# Binding a site of loops and strands on an archaeal NEW3 domain protein

A surface that mixes oily side chains, charges and exposed backbone poses a chemical problem: a binder must cover the nonpolar parts while offering partners to the polar groups it takes out of water. Here that surface belongs to an archaeal alpha-galactosidase NEW3 domain-containing protein, possibly just one domain of it, and the binder is an 87-residue miniprotein. All structures and outcomes are computed, and none has been confirmed by experiment.

Target sequence: MAIFDLFGKKEVPGEGLYVIYTSLHPFRLYSHKSDFVELEVSLQNVYSAELLTSLVVVVPKGIGFEQSVLSQQREIRVGQMKPGEEKRFKIPIWASQRTDRGAYVLRVYAVSHYHDYGHVLNEAKKEVRLRVE

Starting binder: GLIIYVKVREKNGKPILEVAAKKGKKEFLIEMPITKEELKDLVPLFEKAREKVKKEAKKIGLTKEQLEYLLADTYFELLAIVEKENQ

Predicted structure:
């Protein structure tokens, strides 16, 4: 097609708009101790313009973001991220004494917005495995 | 893999959004005329473009990441023309 002889075409990189790295510190959670682990998230804007960004973490029932474990979703409104900017977040993940032992899958979403936070442009997802003992 | 082109060009005194993508042997071209009224509000203008891009991107098998990048380019190109018009 003649359009692809055009001045201004570009090849799209494979990463999309964000790169997400995650780690757990410690990587195991002990419910009988009424304790938490820290989910560290490193988020980088790999696009060429500022992106209005939110970070959303979703956890299964039985674990949560505070001692009561009543909340399974947490949103952080990161704001505008400049091209190449990297930000790090430390998010506590709690179990209660009633939390069943087993493997839990945490879902981390980096969400880009257009205009304001009410409009989603797209999202990147990262899954994190957490062991509860 | 993906080669893209996103520009607002003027044809016969009228702005036209051109969005093209090529992935392997598959390709598409969208030519979307933009009215003066549509230049007053970026949100519905981008929503119109986004629906057209998503439909064509599905036909040629763009991944979610590839579509996201193309939509970001589309948004920022439209933002530029809307800001110019509303100086």
């Amino acid at each position: 097609m003649a359009i692809f002889d055009l001045f201004g075409k570009k090849e799209v990189p494979g990463e999309g708009l964000y790169v997400i790295y995650t780690s757990l510190h410690p990587f195991r959670l002990y419910s009988h101790k009424s304790d938490f682990v820290e989910l560290e998230v490193s988020l980088q804007n790999v696009y060429s313009a500022e992106l209005l960004t939110s970070l959303v973490v979703v956890v299964p029932k039985g674990i949560g973001f505070e001692q009561s474990v009543l909340s399974q979703q947490r949103e952080i409104r990161v704001g505008q991220m400049k091209p190449g900017e990297e930000k790090r977040f430390k998010i506590p993940i709690w179990a209660s004494q009633r939390t069943d032992r087993g493997a839990y899958v945490l879902r981390v979403y980096a969400v880009s917005h257009y205009h304001d936070y009410g409009h989603v442009l797209n999202e990147a997802k990262k899954e994190v495995r957490l062991r509860v003992e | 893999g993906l080669i893209i082109y996103v520009k607002v060009r003027e044809k016969n005194g009228k702005p036209i959004l051109e969005v093209a993508a090529k992935k392997g042997k598959k390709e598409f071209l969208i030519e979307m005329p933009i009215t003066k009224e549509e230049l007053k509000d970026l949100v519905p203008l981008f929503e119109k473009a986004r629906e057209k891009v998503k439909k064509e991107a599905k036909k040629i098998g763009l991944t979610k990441e590839q579509l996201e990048y193309l939509l970001a380019d589309t948004y920022f190109e439209l933002l530029a023309i809307v800001e110019k018009e509303n100086q």

Every mutation is in the binder. Each mutant is made from the running best and compared with it.

## Contacts with the target's loops and N-terminus

Could you advise me whether Y69F weakens or strengthens the binder's grip?

Prediction: Neither, the grip is essentially unchanged. Y69, on binder helix 3, rests against target V12, P13 and Y47. Phenylalanine keeps all three contacts and also reaches target K10, so the hydroxyl appears dispensable. The starting design remains the running best.

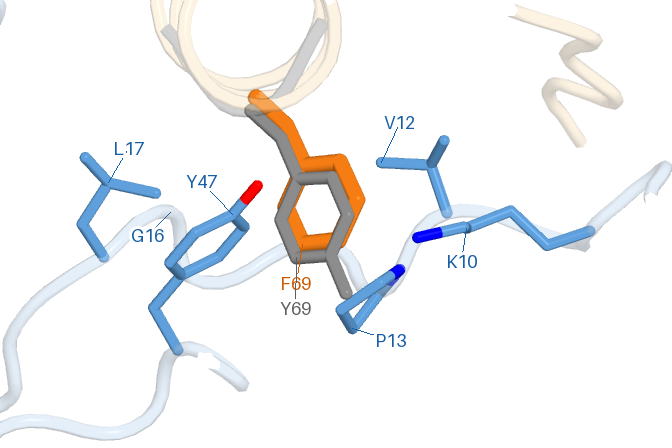
Y69F near target K10, V12, P13 and Y47, with the old side chain gray, the new one orange and target residues blue. In every panel, a dashed line is a polar contact in that particular model; the text counts only contacts that most of the models share.

Assuming the E47I mutant were built, would it beat the running best?

Prediction: Probably not; it would fall far short. E47, on binder helix 2, hydrogen-bonds to target Y114. Isoleucine cannot make that bond, which may explain the loss, but the mutant has no reliable modelled pose in which to check.

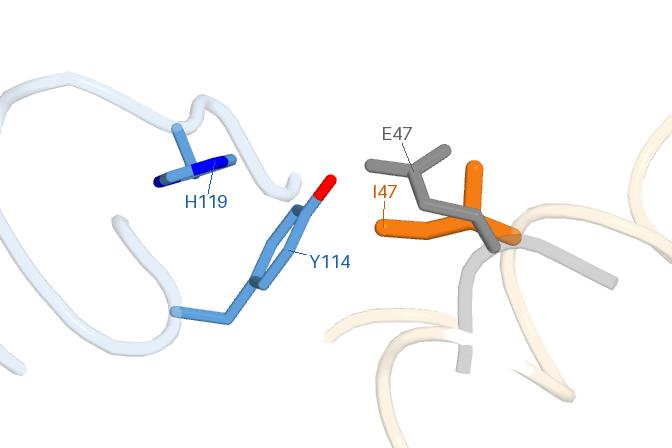
E47I laid onto the earlier design's pose, beside target Y114 and H119.

What verdict would you give K22F for binding the target?

Prediction: Very unfavourable; binding drops sharply. K22, on binder strand 2, lies against target F4. Pairing two aromatic rings sounds attractive, yet the complex can no longer be modelled with confidence. Perhaps lysine's flexible chain fits where a rigid ring cannot.

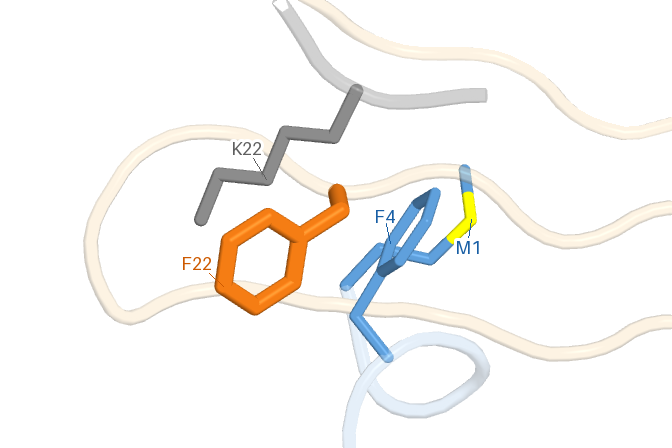
K22F laid onto the earlier design's pose, with target M1 and F4.

## Helix 3 around target Y47

Would A72Q make a stronger or a weaker candidate?

Prediction: Weaker, it seems. Binder A72 nestles against target L17 and Y47. Glutamine keeps those contacts, reaches target L51 and L121, and hydrogen-bonds to target S112 and N122. Neighbouring binder residues also gain contacts, though binder D73 loses its backbone hydrogen bond with target Y47. The additions apparently fail to repay the cost of fitting a larger, polar group into this oily spot.

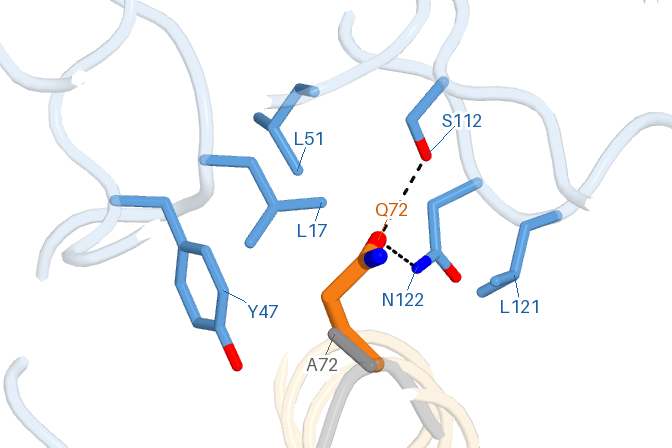
A72Q among target L17, Y47, L51, S112, L121 and N122.

Suppose someone swapped in Y69E. Would that be an upgrade?

Prediction: No, a downgrade. Glutamate touches only target V12, giving up the ring's contacts with target P13 and Y47. Elsewhere, binder Y5 leaves target I3, and binder K64 loses its bond to the target E123 backbone. Since phenylalanine is tolerated here, a broad nonpolar surface seems to be what position 69 supplies.

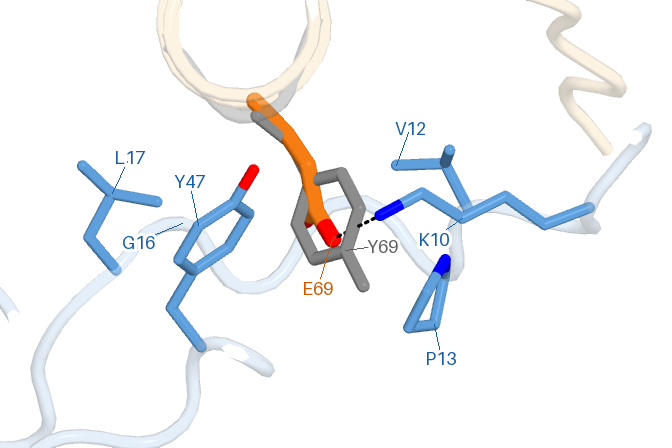
Y69E beside target V12, P13 and Y47.

What would you expect if F76D were applied to the binder?

Prediction: Expect roughly unchanged binding. F76, further along binder helix 3, covers target Y47, A49 and L51. Aspartate trades that packing for a hydrogen bond to target Y47, and binder A72 gains a backbone hydrogen bond with the same tyrosine. The new bonds may offset the lost ring. F76 stays in the running best.

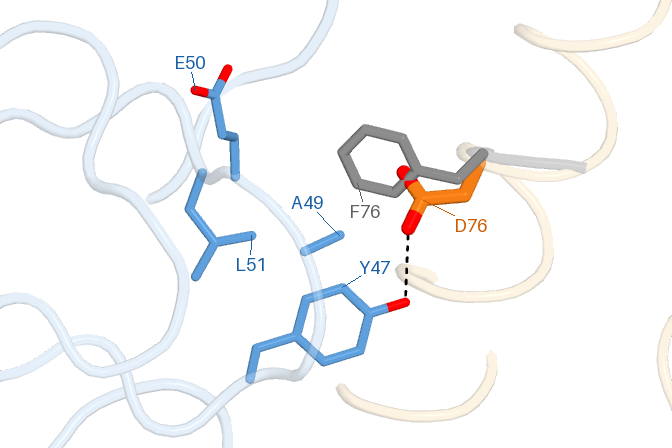
F76D with target Y47, A49, E50 and L51.

## Strand 3 and the target's first residues

Does F28Y weaken or strengthen the binder's grip?

Prediction: It weakens it greatly. F28, on binder strand 3, only grazes target F4, yet adding a hydroxyl leaves the binder without a dependable pose. So faint a contact does not explain the result. One possibility is that the ring matters to the binder's own fold.

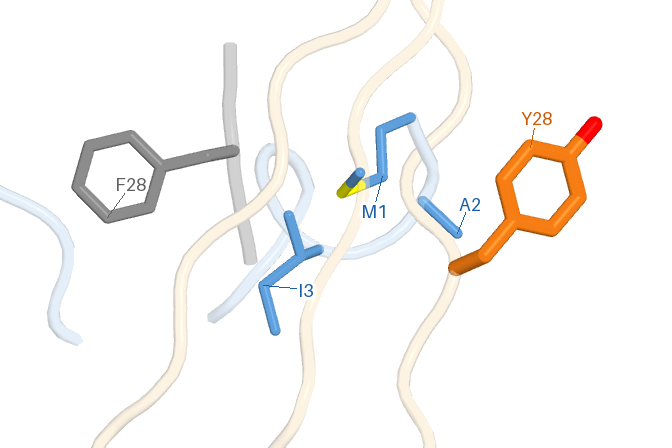
F28Y laid onto the earlier design's pose, near target M1, A2 and I3.

If the E27F mutant were built, would it beat the running best?

Prediction: Probably not; it would trail by a wide margin. Binder E27 leans on target M1 and hydrogen-bonds to its backbone. Phenylalanine could in principle pack against methionine, but its ring cannot replace that bond. No convincing pose emerges, so whether polarity or shape is responsible remains open.

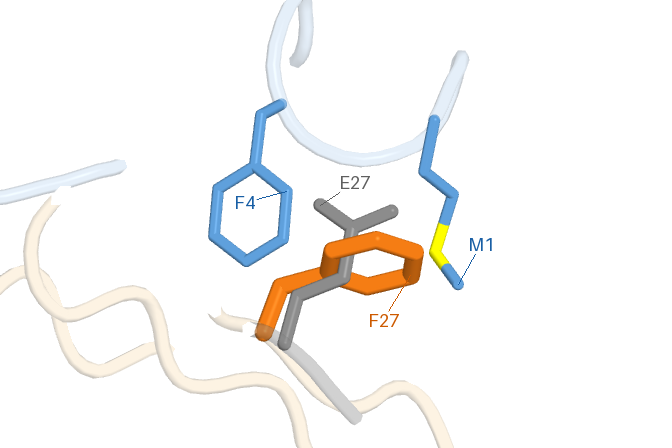
E27F laid onto the earlier design's pose, next to target M1 and F4.

## Along the length of helix 3

What is the verdict on E65A?

Prediction: Neutral; binding is flat. Binder E65 sits against target G16, whereas alanine makes no lasting contact. Binder V43 also loses touch with target H119, and binder K64 loses its bond to the target E123 backbone. The glutamate appears to contribute little overall.

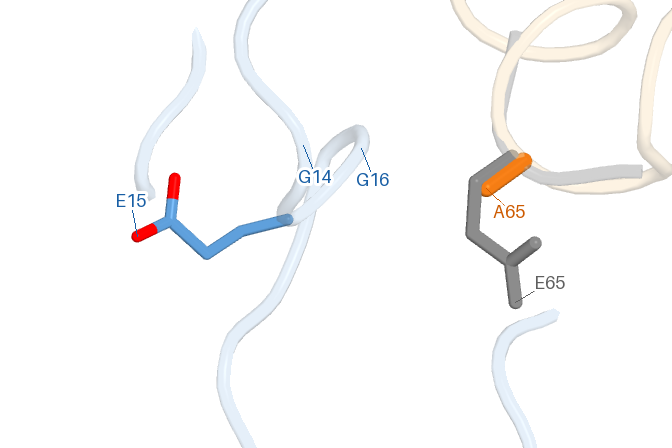
E65A facing target G14, E15 and G16.

Would F76Q make a stronger or a weaker candidate?

Prediction: Much weaker, it seems. The ring covering target Y47, A49 and L51 is gone, and the mutant cannot be placed on the target with confidence. Because aspartate is tolerated, losing the ring cannot be the whole explanation. The longer, neutral glutamine may be unable to reproduce aspartate's compensating bonds.

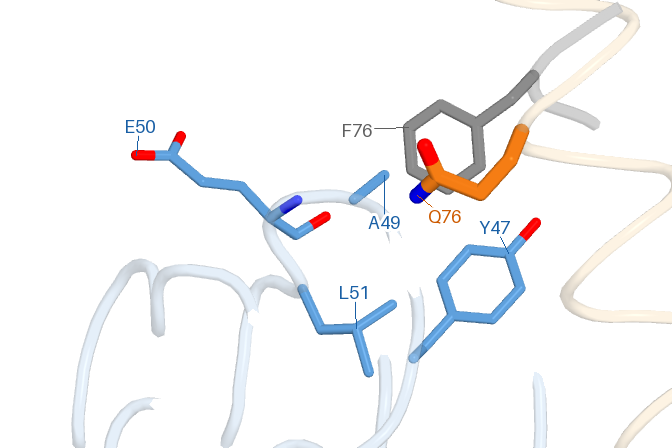
F76Q laid onto the earlier design's pose, by target Y47, A49 and L51.

Suppose L71Q were swapped in. Would that be an upgrade?

Prediction: No, a large downgrade. Binder L71 only brushes target L121, and with glutamine the modelled pose becomes unreliable. That light contact hardly accounts for the loss. Leucine may help seat helix 3 in nonpolar surroundings that suit an amide poorly.

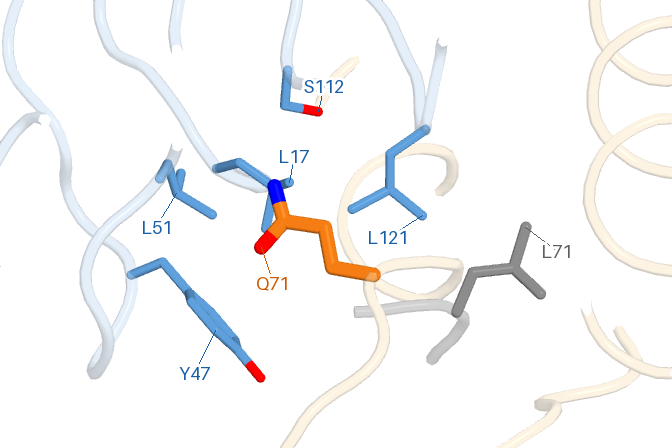
L71Q laid onto the earlier design's pose, near target L17, Y47, L51 and L121.

What would you expect from E65N?

Prediction: Expect stronger binding, probably. Asparagine keeps the glutamate's contact with target G16 and adds a hydrogen bond to the target G14 backbone. A short amide, able to donate as well as accept, suits the accessible backbone of a glycine-rich loop. Alanine also removes the charge but brings no predicted gain, so the new bond is the likelier cause. E65N is carried forward into the running best.

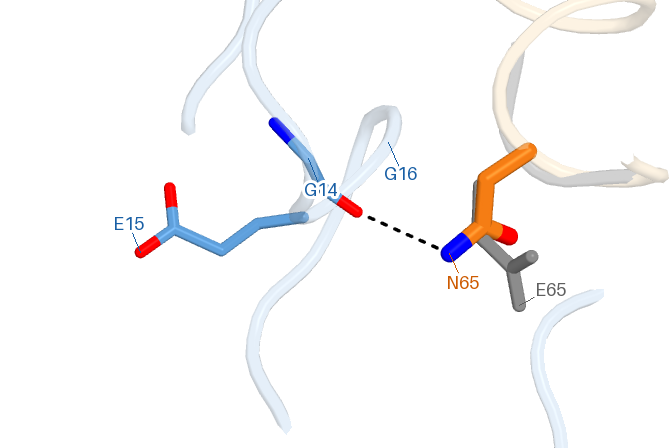
E65N against target G14, E15 and G16.

Can you tell me whether F76P weakens or strengthens the grip?

Prediction: It weakens it severely, and no trustworthy pose remains. Proline offers neither phenylalanine's broad cover over target Y47, A49 and L51 nor aspartate's hydrogen-bonding side chain. It also lacks the backbone NH that a helix relies on, so it may distort binder helix 3.

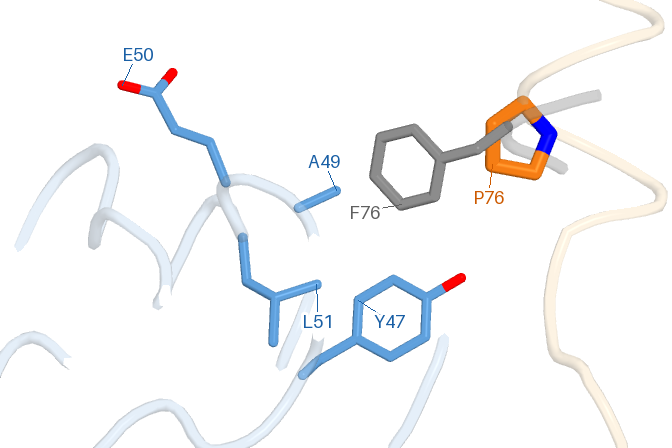
F76P laid onto the earlier design's pose, with target Y47, A49 and L51.

## Helices 2 and 3 beside target residues 114 to 124

Assuming the R50Y mutant were built, would it beat the running best?

Prediction: Probably not; they would be even. R50, on binder helix 2, lies against target Y114 and hydrogen-bonds to both that residue and the target V120 backbone. Tyrosine holds no stable contact. Elsewhere, binder Y69 gains target L17, while binder Y5 and E18 lose target G8 and I3, respectively. Arginine's bonds seem to bring little net benefit, and R50Y is not kept.

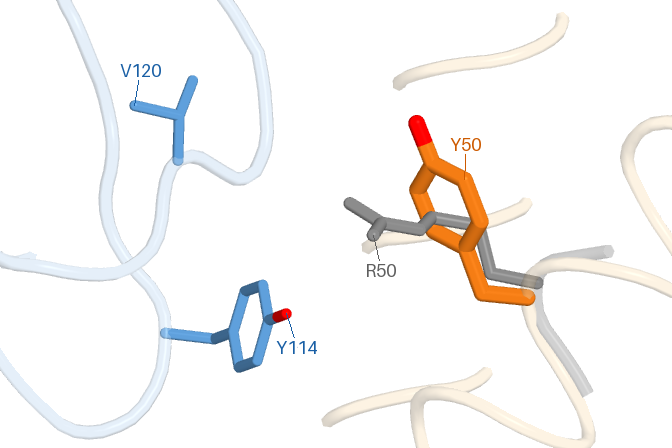
R50Y near target Y114 and V120.

How would you judge K64N for binding the target?

Prediction: Favourable; binding goes up. K64, on binder helix 3, hydrogen-bonds to the target E123 backbone. Asparagine keeps that bond and adds one to target N122. Binder N65 now touches target E15, and binder E68 both packs against target L17 and bonds to its backbone, though binder V43 loses target H119. The shorter side chain may let this stretch of helix settle more snugly. K64N joins E65N in the running best.

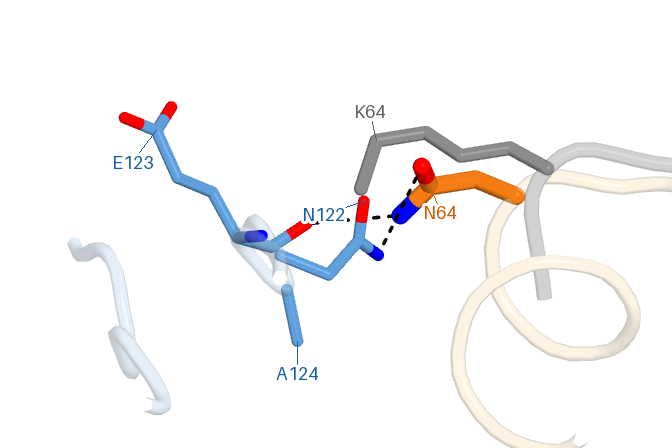
K64N alongside target N122, E123 and A124.

Would E68Q make a stronger or a weaker candidate?

Prediction: Weaker, it seems. Binder E68 touches target L17 and N122 and hydrogen-bonds to the L17 backbone. Glutamine keeps the packing and adds target E123, but trades the L17 bond for backbone-involving bonds with target N122 and E123. Meanwhile, binder N64 loses its bond to target N122, and binder L71 comes off target L121. The carboxylate, a strong acceptor, appears to support the better arrangement.

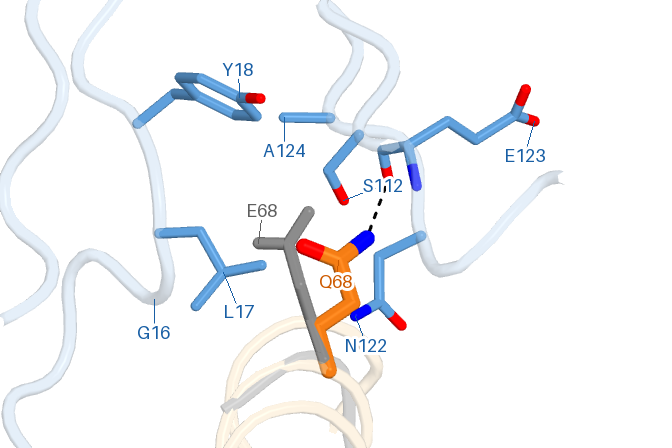
E68Q amid target L17, N122 and E123.

Suppose someone introduced R50Q. Would that be an upgrade?

Prediction: Yes, an upgrade. Glutamine gives up arginine's hydrogen bonds to target Y114 and V120 and only skims target Y114, V120 and L121. These contacts do not explain the gain. Removing the charge seems insufficient, since tyrosine is a wash in an earlier background, so glutamine's modest size and flexibility may matter. R50Q is carried forward with K64N and E65N.

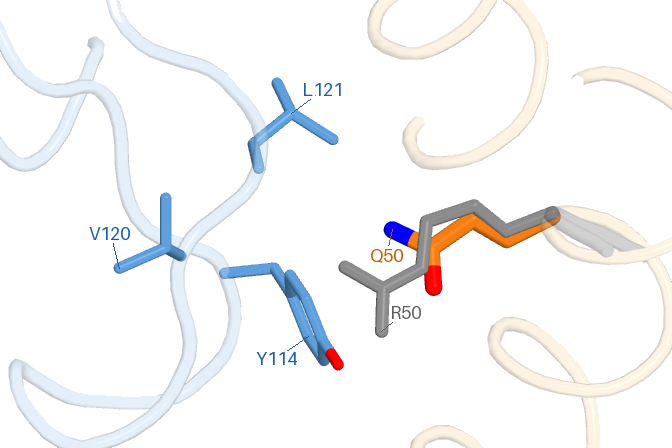
R50Q beside target Y114, V120 and L121.

What would you expect if N64K were applied to the running best?

Prediction: Expect much weaker binding. Lysine retains the hydrogen bond to the target E123 backbone but loses the one to target N122. Binder N65 also loses its packing and backbone bond with target E15, and binder E68 loses its bond to the target L17 backbone. This largely mirrors K64N and suggests that N64 helps position its neighbours. Asparagine stays.

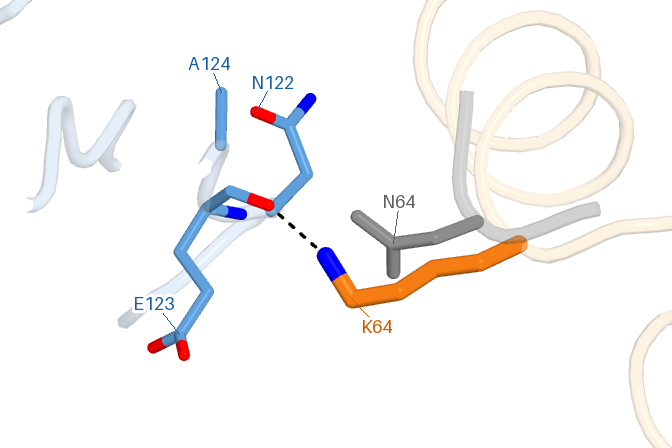
N64K with target N122, E123 and A124.

## The whole interface

The best design overall carries R50Q/K64N/E65N. It is predicted to bind far better than the starting design, and its interface is modelled with confidence.

Final binder: GLIIYVKVREKNGKPILEVAAKKGKKEFLIEMPITKEELKDLVPLFEKAQEKVKKEAKKIGLTNNQLEYLLADTYFELLAIVEKENQ

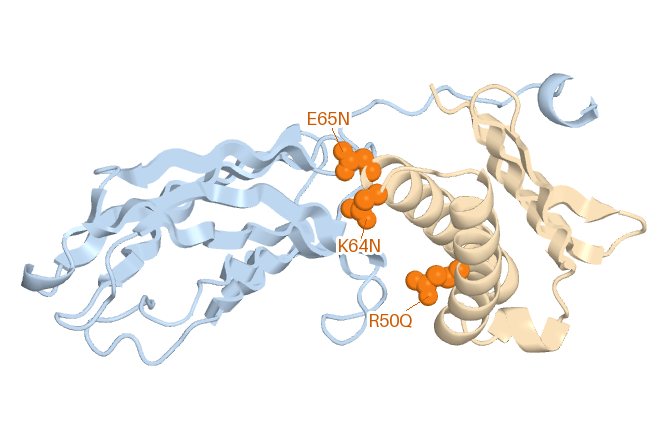
The final complex, with the target pale blue, the binder pale orange and the side chains that differ from the start as orange spheres.

What does this target want from a binder?

At the start of the contact face on helix 3, the predictions favor short amides at binder positions 64 and 65 and glutamate at 68. Together these hydrogen-bond to target N122 and to the backbone of target G14, E15, L17 and E123. Further along, they favor an aromatic ring at 69 over target V12, P13 and Y47, leucine at 71 and a small alanine at 72. Position 76 accepts phenylalanine, and aspartate does about as well in the starting background.

On helix 2, the predictions favor glutamate at 47, bonded to target Y114, and a lightly touching glutamine at 50. Near the target's N-terminus, they favor keeping binder K22, E27 and F28. The modelled interface also rests on positions left untested: binder L2 and I4 pair backbone to backbone with target V12 and K10, binder F46 packs against target Y114 and L121, and binder D73 forms a salt bridge with target K10.

The predictions disfavor phenylalanine at 22 or 27, tyrosine at 28, isoleucine at 47, lysine at 64, glutamate at 69, glutamine at 68, 71, 72 or 76, and proline at 76. More contacts do not guarantee better predicted binding, as A72Q shows, and residues that scarcely meet the target, such as binder F28 and L71, are not necessarily free to change.